# A minibinder and a DUF4251 protein, side chain by side chain

The starting design is a 65-residue helical minibinder that lies across the strands of its target, a DUF4251 domain-containing protein from Putridiphycobacter roseus. All structures and binding outcomes here are computed predictions, not laboratory measurements.

Target sequence: MATINTACHKIKANPEEEPIDLTPKLPQATHTGANTFGCYINGALFVAQSNNYNKVIPIYCSYNKISENELRIQGSRLNDSVRDNVSFIAFIDKGAGAYEMDIIGDVHIGYINFVNGYHEYYQLENNPGKLTVTFMDTVNRIISGNFQMQLYNEDYPIKIVSITDGRFDLKY

Starting design: MRDFDFLRLRIFIMGAMVLVQSLDEVEIFYEKNKKYILKHAKYKKELLKLLEEGKQELIENVKSQ

The binder's first helix supplies most of the interface. Its Leu7 and Ile11 rest against the target's Ile89 and His108, its Arg8 pairs with target Glu120, and its Leu19 nestles between target Arg83 and Phe114. The second helix covers target Tyr118 and reaches nearby charged residues.

Each round mutates the reference, meaning the best design so far. Mutations carry forward only when they improve on it.

## The first helix and the loop beyond it

Round 1. Do lysine in place of Arg8 and phenylalanine in place of Leu19 give the target a stronger predicted partner?

Result: No, a far weaker one in the model. Lys8 pairs with target Glu154, giving up arginine's salt bridge to target Glu120 and backbone hydrogen bond with target Tyr122. Phe19 keeps leucine's neighbours, though it may be too bulky. Either mutation could be responsible.

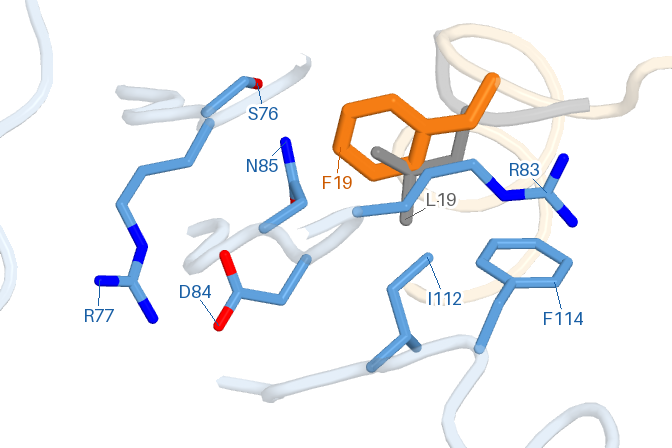
Phenylalanine in place of Leu19, with the old side chain gray, the new one orange, and target residues including Arg83, Ile112 and Phe114 blue. In every panel, a dashed line is a polar contact in that particular model; the text goes by what most predictions agree on, which may be fewer bonds.

Round 2. What do tyrosine in place of Phe4 and alanine in place of Gly15 do to predicted affinity?

Result: They leave it about unchanged. Phe4 touches target Ile103, His108, Tyr122, Gln123 and Glu125, whereas Tyr4 keeps only His108. Alanine's methyl group meets target Asn85 and Ile112, which glycine only grazes.

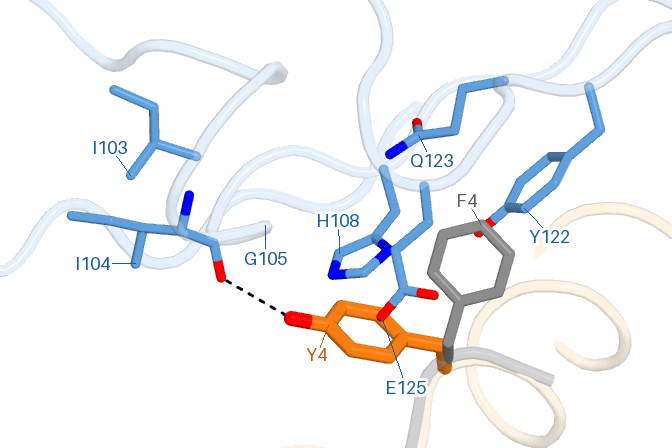
Tyrosine in place of Phe4, near target His108, Tyr122 and Gln123.

Round 3. With tyrosine in place of Phe4 and threonine in place of Leu7, is the target predicted to be held more firmly?

Result: No, about as firmly in the model. Tyr4 hydrogen-bonds to the backbone of target Gln123. The smaller Thr7 loses target Phe91 but stays against Ile89 and His108.

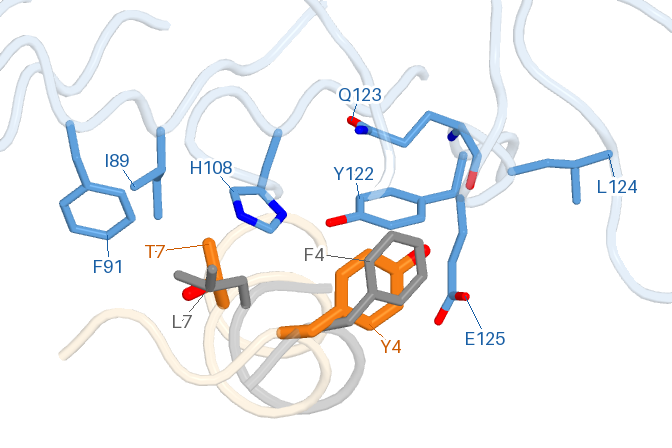
Tyrosine in place of Phe4 and threonine in place of Leu7, near target Ile89, His108 and Gln123.

Round 4. Does leucine in place of Phe12 hurt or help predicted binding?

Result: It helps, and Leu12 enters the reference. Leucine keeps target Ile112 and Glu120 while releasing Gly110 and Tyr122. The binder's Ile11 now reaches that tyrosine, so the smaller side chain may let the helix settle differently.

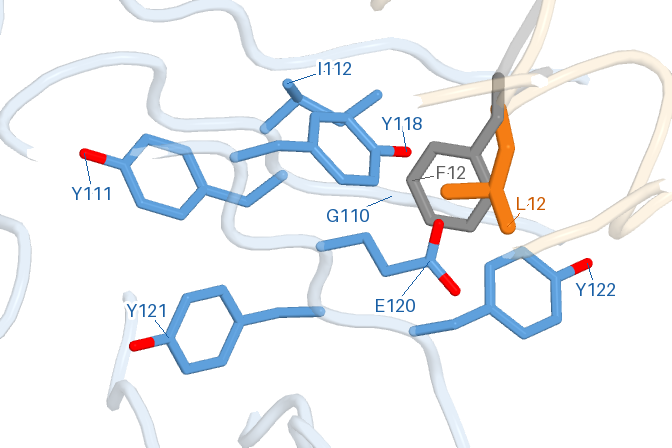
Leucine in place of Phe12, near target Ile112, Glu120 and Tyr122.

Round 5. Would proline in place of Phe4 be expected to make a better binder?

Result: No, an equivalent one by prediction. Proline gives up the ring's contacts with target His108 and Tyr122 through Glu125. They appear dispensable, and proline is often tolerated in a helix's first turn.

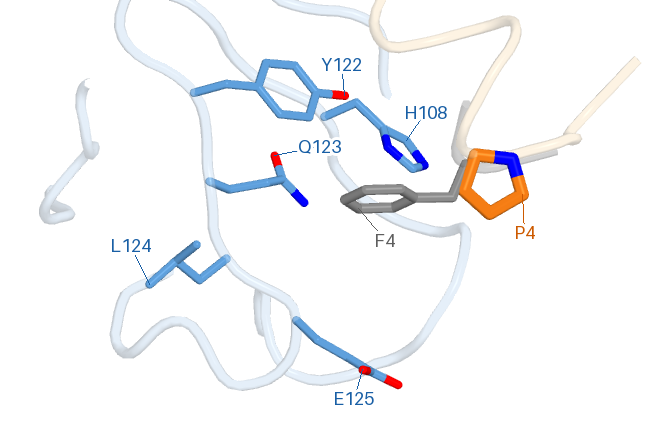
Proline in place of Phe4, near target His108, Tyr122 and Leu124.

Round 6. Does proline in place of Ile11 give the target a stronger predicted partner?

Result: No, a weaker one in the model. Proline keeps target Ser87, His108 and Ile109 but loses Ile89 and Tyr122. Reduced hydrophobic contact probably matters, as may the strain of a mid-helix proline, which cannot donate a backbone hydrogen bond.

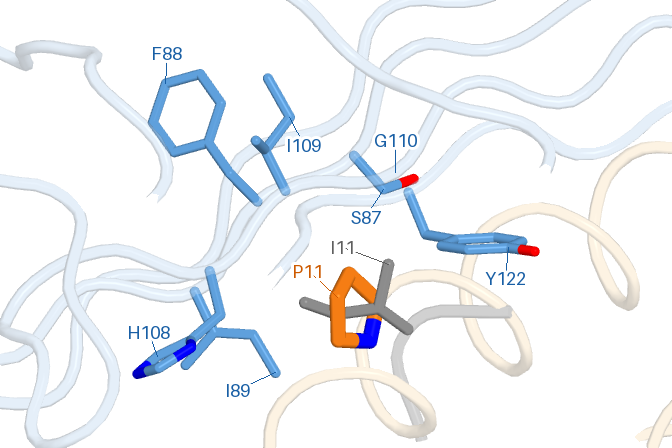
Proline in place of Ile11, near target Ile89, His108 and Tyr122.

Round 7. What do histidine in place of Ile11 and arginine in place of Leu19 do to predicted affinity?

Result: They lower it sharply. The binder cannot be placed reliably, so its new contacts are unknown. Both mutations put polar groups where hydrophobic ones meet the target, around Ile89 and Phe114 respectively, which plausibly explains the loss.

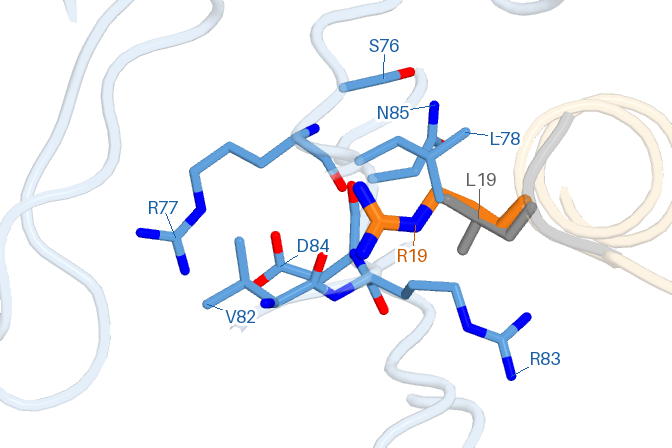
Arginine in place of Leu19, with the variant laid onto the earlier design's pose near target Arg83, Asp84 and Asn85.

Round 8. With glutamine in place of Met14 and valine in place of Gln21, is the target predicted to be held more firmly?

Result: Yes, more firmly in the model, and both mutations join the reference. Gln14 keeps the backbone hydrogen bond with target Gln74 and adds a hydrogen bond to target Arg72. In the loop, Val21 only brushes target Arg83, on which Gln21 leans. This round cannot separate their effects.

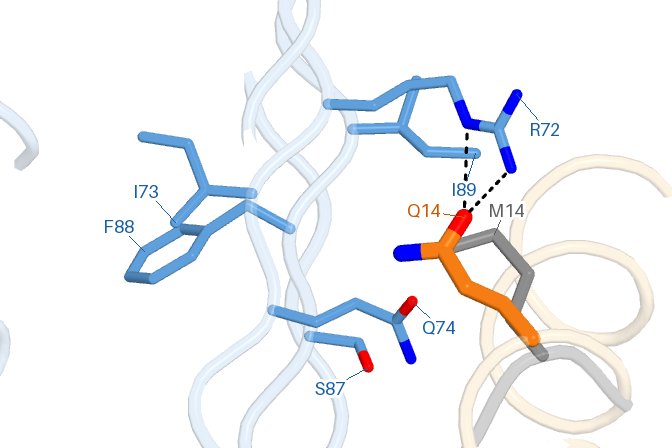
Glutamine in place of Met14, near target Arg72, Gln74 and Ser87.

## Around the edges of the interface

Round 9. Do isoleucine in place of Val20 and glutamate in place of Lys49 hurt or help predicted binding?

Result: They hurt it badly. Either residue at position 20 touches target Phe114, and position 49, in the third helix, has no lasting target contact before or after. These contacts do not explain the drop.

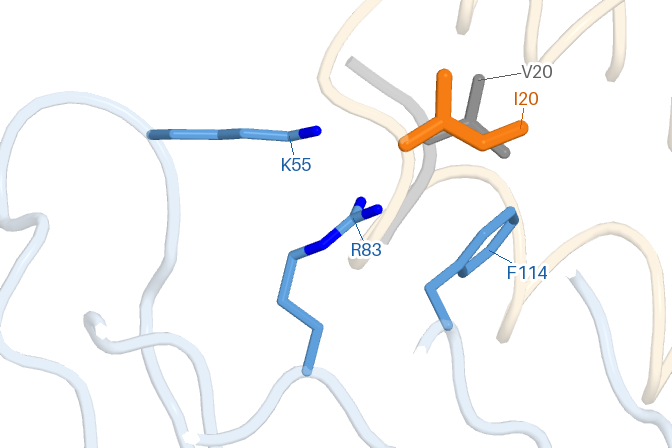
Isoleucine in place of Val20, near target Lys55, Arg83 and Phe114.

Round 10. Would valine in place of Arg2 and tyrosine in place of Gln14 be expected to make a better binder?

Result: No, a comparable one by prediction. Valine forfeits salt bridges to target Glu68 and Asp93. Tyr14 lies against target Arg72 and Ile89 without glutamine's hydrogen bond to that arginine. The effects may be small or may cancel.

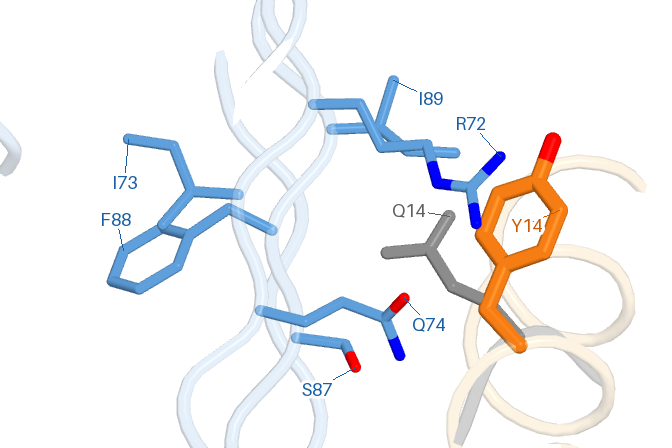
Tyrosine in place of Gln14, near target Arg72, Gln74 and Ile89.

Round 11. Do tyrosine in place of Val18 and aspartate in place of Glu25 give the target a stronger predicted partner?

Result: No, an equivalent one in the model. Where valine skims the surface, Tyr18 rests on target Ile57 and Gln74. Asp25, shorter but still acidic, preserves the salt bridge to target Arg83.

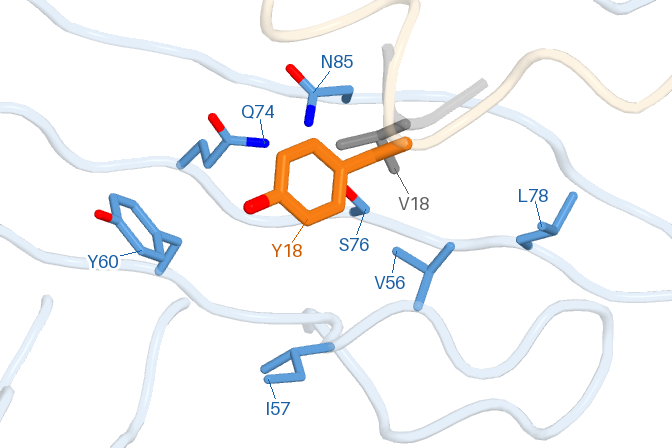
Tyrosine in place of Val18, near target Val56, Ile57 and Gln74.

## Polar contacts and the second helix

Round 12. What do methionine in place of Arg8 and glutamate in place of His40 do to predicted affinity?

Result: They lower it. Met8 touches target Ile109 and Tyr122 but cannot form arginine's salt bridge to target Glu120. Glu40 loses histidine's hydrogen bond to target Glu154. Both make the binder less positive near acidic target residues, a likely disadvantage.

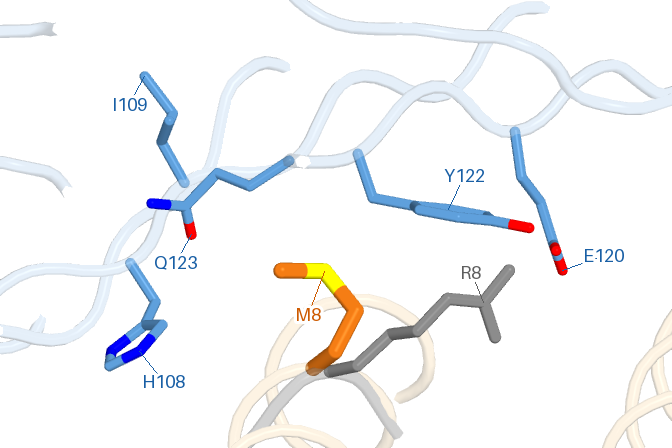
Methionine in place of Arg8, near target Ile109, Glu120 and Tyr122.

Round 13. With glutamate in place of Gln14 and valine in place of Asn33, is the target predicted to be held more firmly?

Result: No, about as firmly in the model. Glu14 turns the hydrogen bond with target Arg72 into a salt bridge, while Val33 loses asparagine's hydrogen bond to target Glu120. Gain and loss may offset each other.

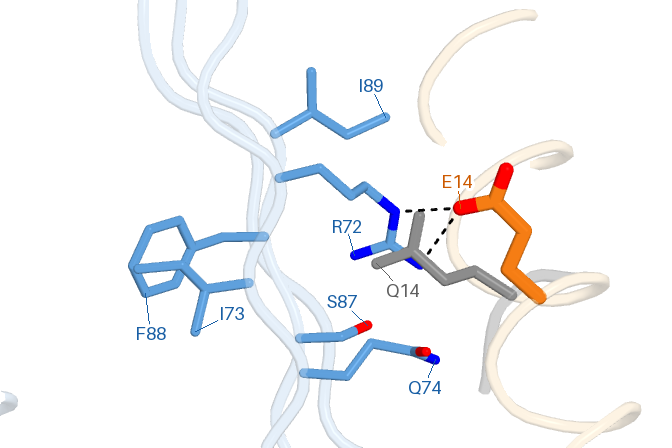
Glutamate in place of Gln14, near target Arg72 and Gln74.

Round 14. Do valine in place of Glu25 and histidine in place of Lys32 hurt or help predicted binding?

Result: They hurt it. Val25 touches target Phe114 and Tyr118 but loses the salt bridge to target Arg83. His32 hydrogen-bonds to target Glu120 and Asp155, replacing lysine's salt bridge to the latter. Lost charge pairing is a reasonable explanation, at either site or both.

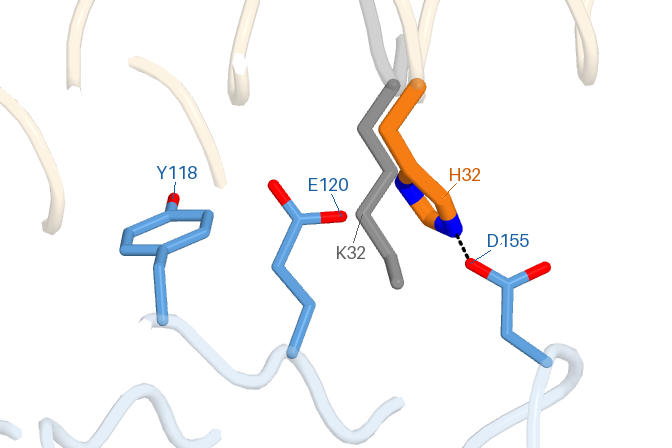
Histidine in place of Lys32, near target Tyr118, Glu120 and Asp155.

Round 15. Would tyrosine in place of His40 be expected to make a better binder?

Result: No, a worse one by prediction. Tyrosine loses histidine's hydrogen bond to target Glu154 and finds no stable replacement. The binder's Tyr36 also slips off that glutamate, suggesting that this edge loosens.

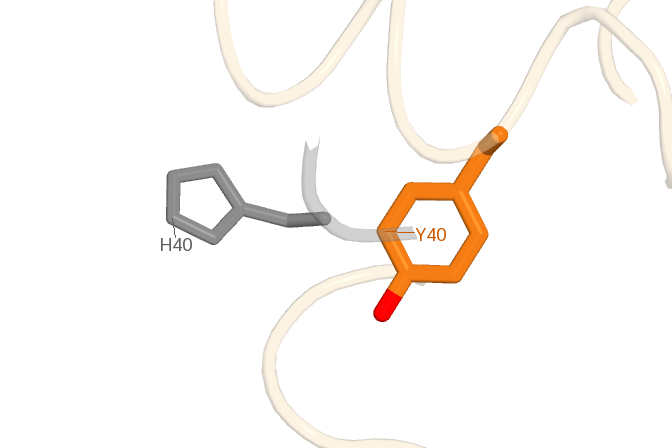
Tyrosine in place of His40, with the old binder laid onto the new pose and no target residue close enough to draw.

## The first helix around target Ile89

Round 16. Does lysine in place of Arg10 give the target a stronger predicted partner?

Result: No, an equivalent one in the model. Lysine loses the salt bridge to target Glu70 and contact with target Ile89, while staying near the like charge of target Arg72. The lost contacts seem to contribute little.

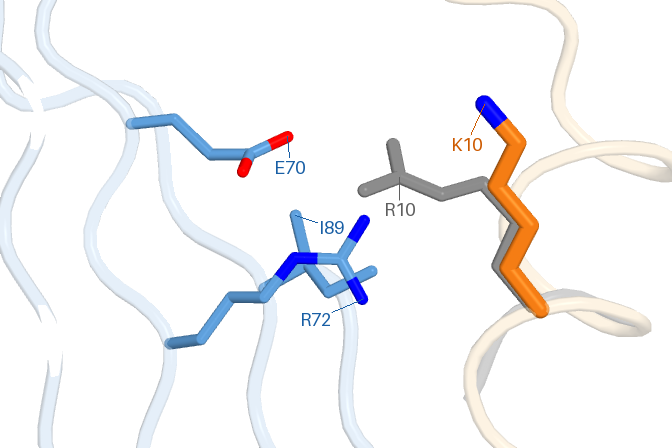
Lysine in place of Arg10, near target Glu70, Arg72 and Ile89.

Round 17. What does arginine in place of Leu7 do to predicted affinity?

Result: It lowers it. Arg7 hydrogen-bonds to target His108 but loses target Ile89, and the binder's Arg2 loses its salt bridges. A long, charged side chain probably suits this largely hydrophobic patch less well than leucine or compact threonine.

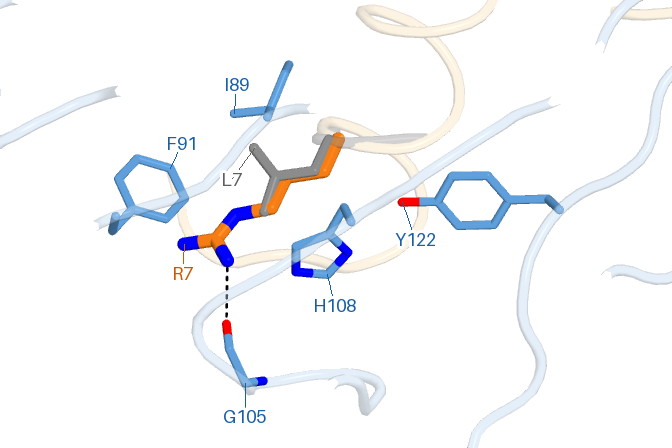
Arginine in place of Leu7, near target Ile89, Phe91 and His108.

Round 18. With phenylalanine in place of Leu12 and methionine in place of Gln14, is the target predicted to be held more firmly?

Result: Yes, more firmly in the model, and both enter the reference. Phe12 adds target Tyr121 and Tyr122 to leucine's contacts. Met14 gives up the hydrogen bond to target Arg72 and lies along Arg72, Gln74 and Ile89. Broader packing may explain the gain, though neither mutation can be credited alone.

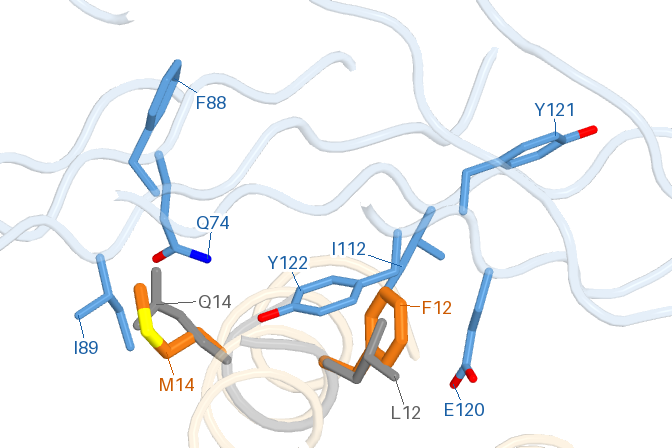
Methionine in place of Gln14 and phenylalanine in place of Leu12, near target Gln74, Ile89, Ile112 and Tyr122.

## The whole interface

The best design comes from round 18: MRDFDFLRLRIFIMGAMVLVVSLDEVEIFYEKNKKYILKHAKYKKELLKLLEEGKQELIENVKSQ

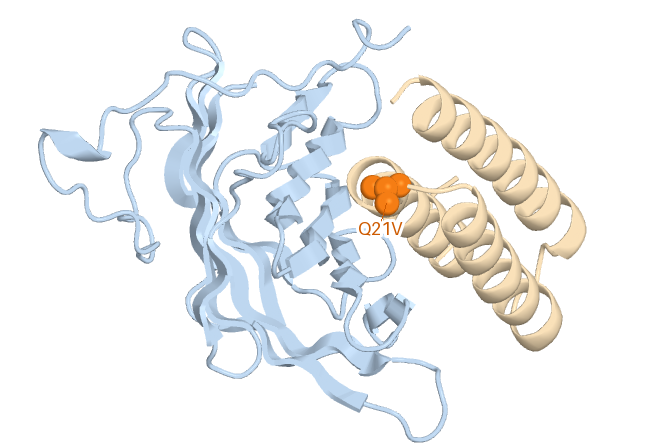
The final complex, with the target pale blue, the binder pale orange, and the side chain that differs from the start as orange spheres.

Positions 12 and 14 have returned to their original residues, leaving valine in place of Gln21 as the only net mutation. Predicted binding is nevertheless far better than at the start. Val21 makes little contact with the target, so its contacts do not explain the gain. Leucine wins at position 12 in one setting, yet phenylalanine returns within a winning pair, so a mutation is best judged in the design that will carry it.

What does this target want? The predictions favor a hydrophobic face on the binder's first helix: Leu7 and Ile11 over target Ile89 and His108, phenylalanine or leucine at 12 against target Ile112, Met14 beside target Gln74, and Leu19 by target Phe114, followed by valine at 21 in the loop. They also favor complementary polar residues, mostly on evidence from paired mutations: Arg8 for target Glu120, an acid at 25 for target Arg83, Lys32 for target Asp155, and His40 near target Glu154. Binder positions 2, 4, 10 and 14 appear more tolerant.

The predictions disfavor proline at 11, arginine at 7 and tyrosine at 40. They also argue against making 11 and 19 polar together, removing the charges at 25 and 32 together, and combining Lys8 with Phe19, Met8 with Glu40, or Ile20 with Glu49.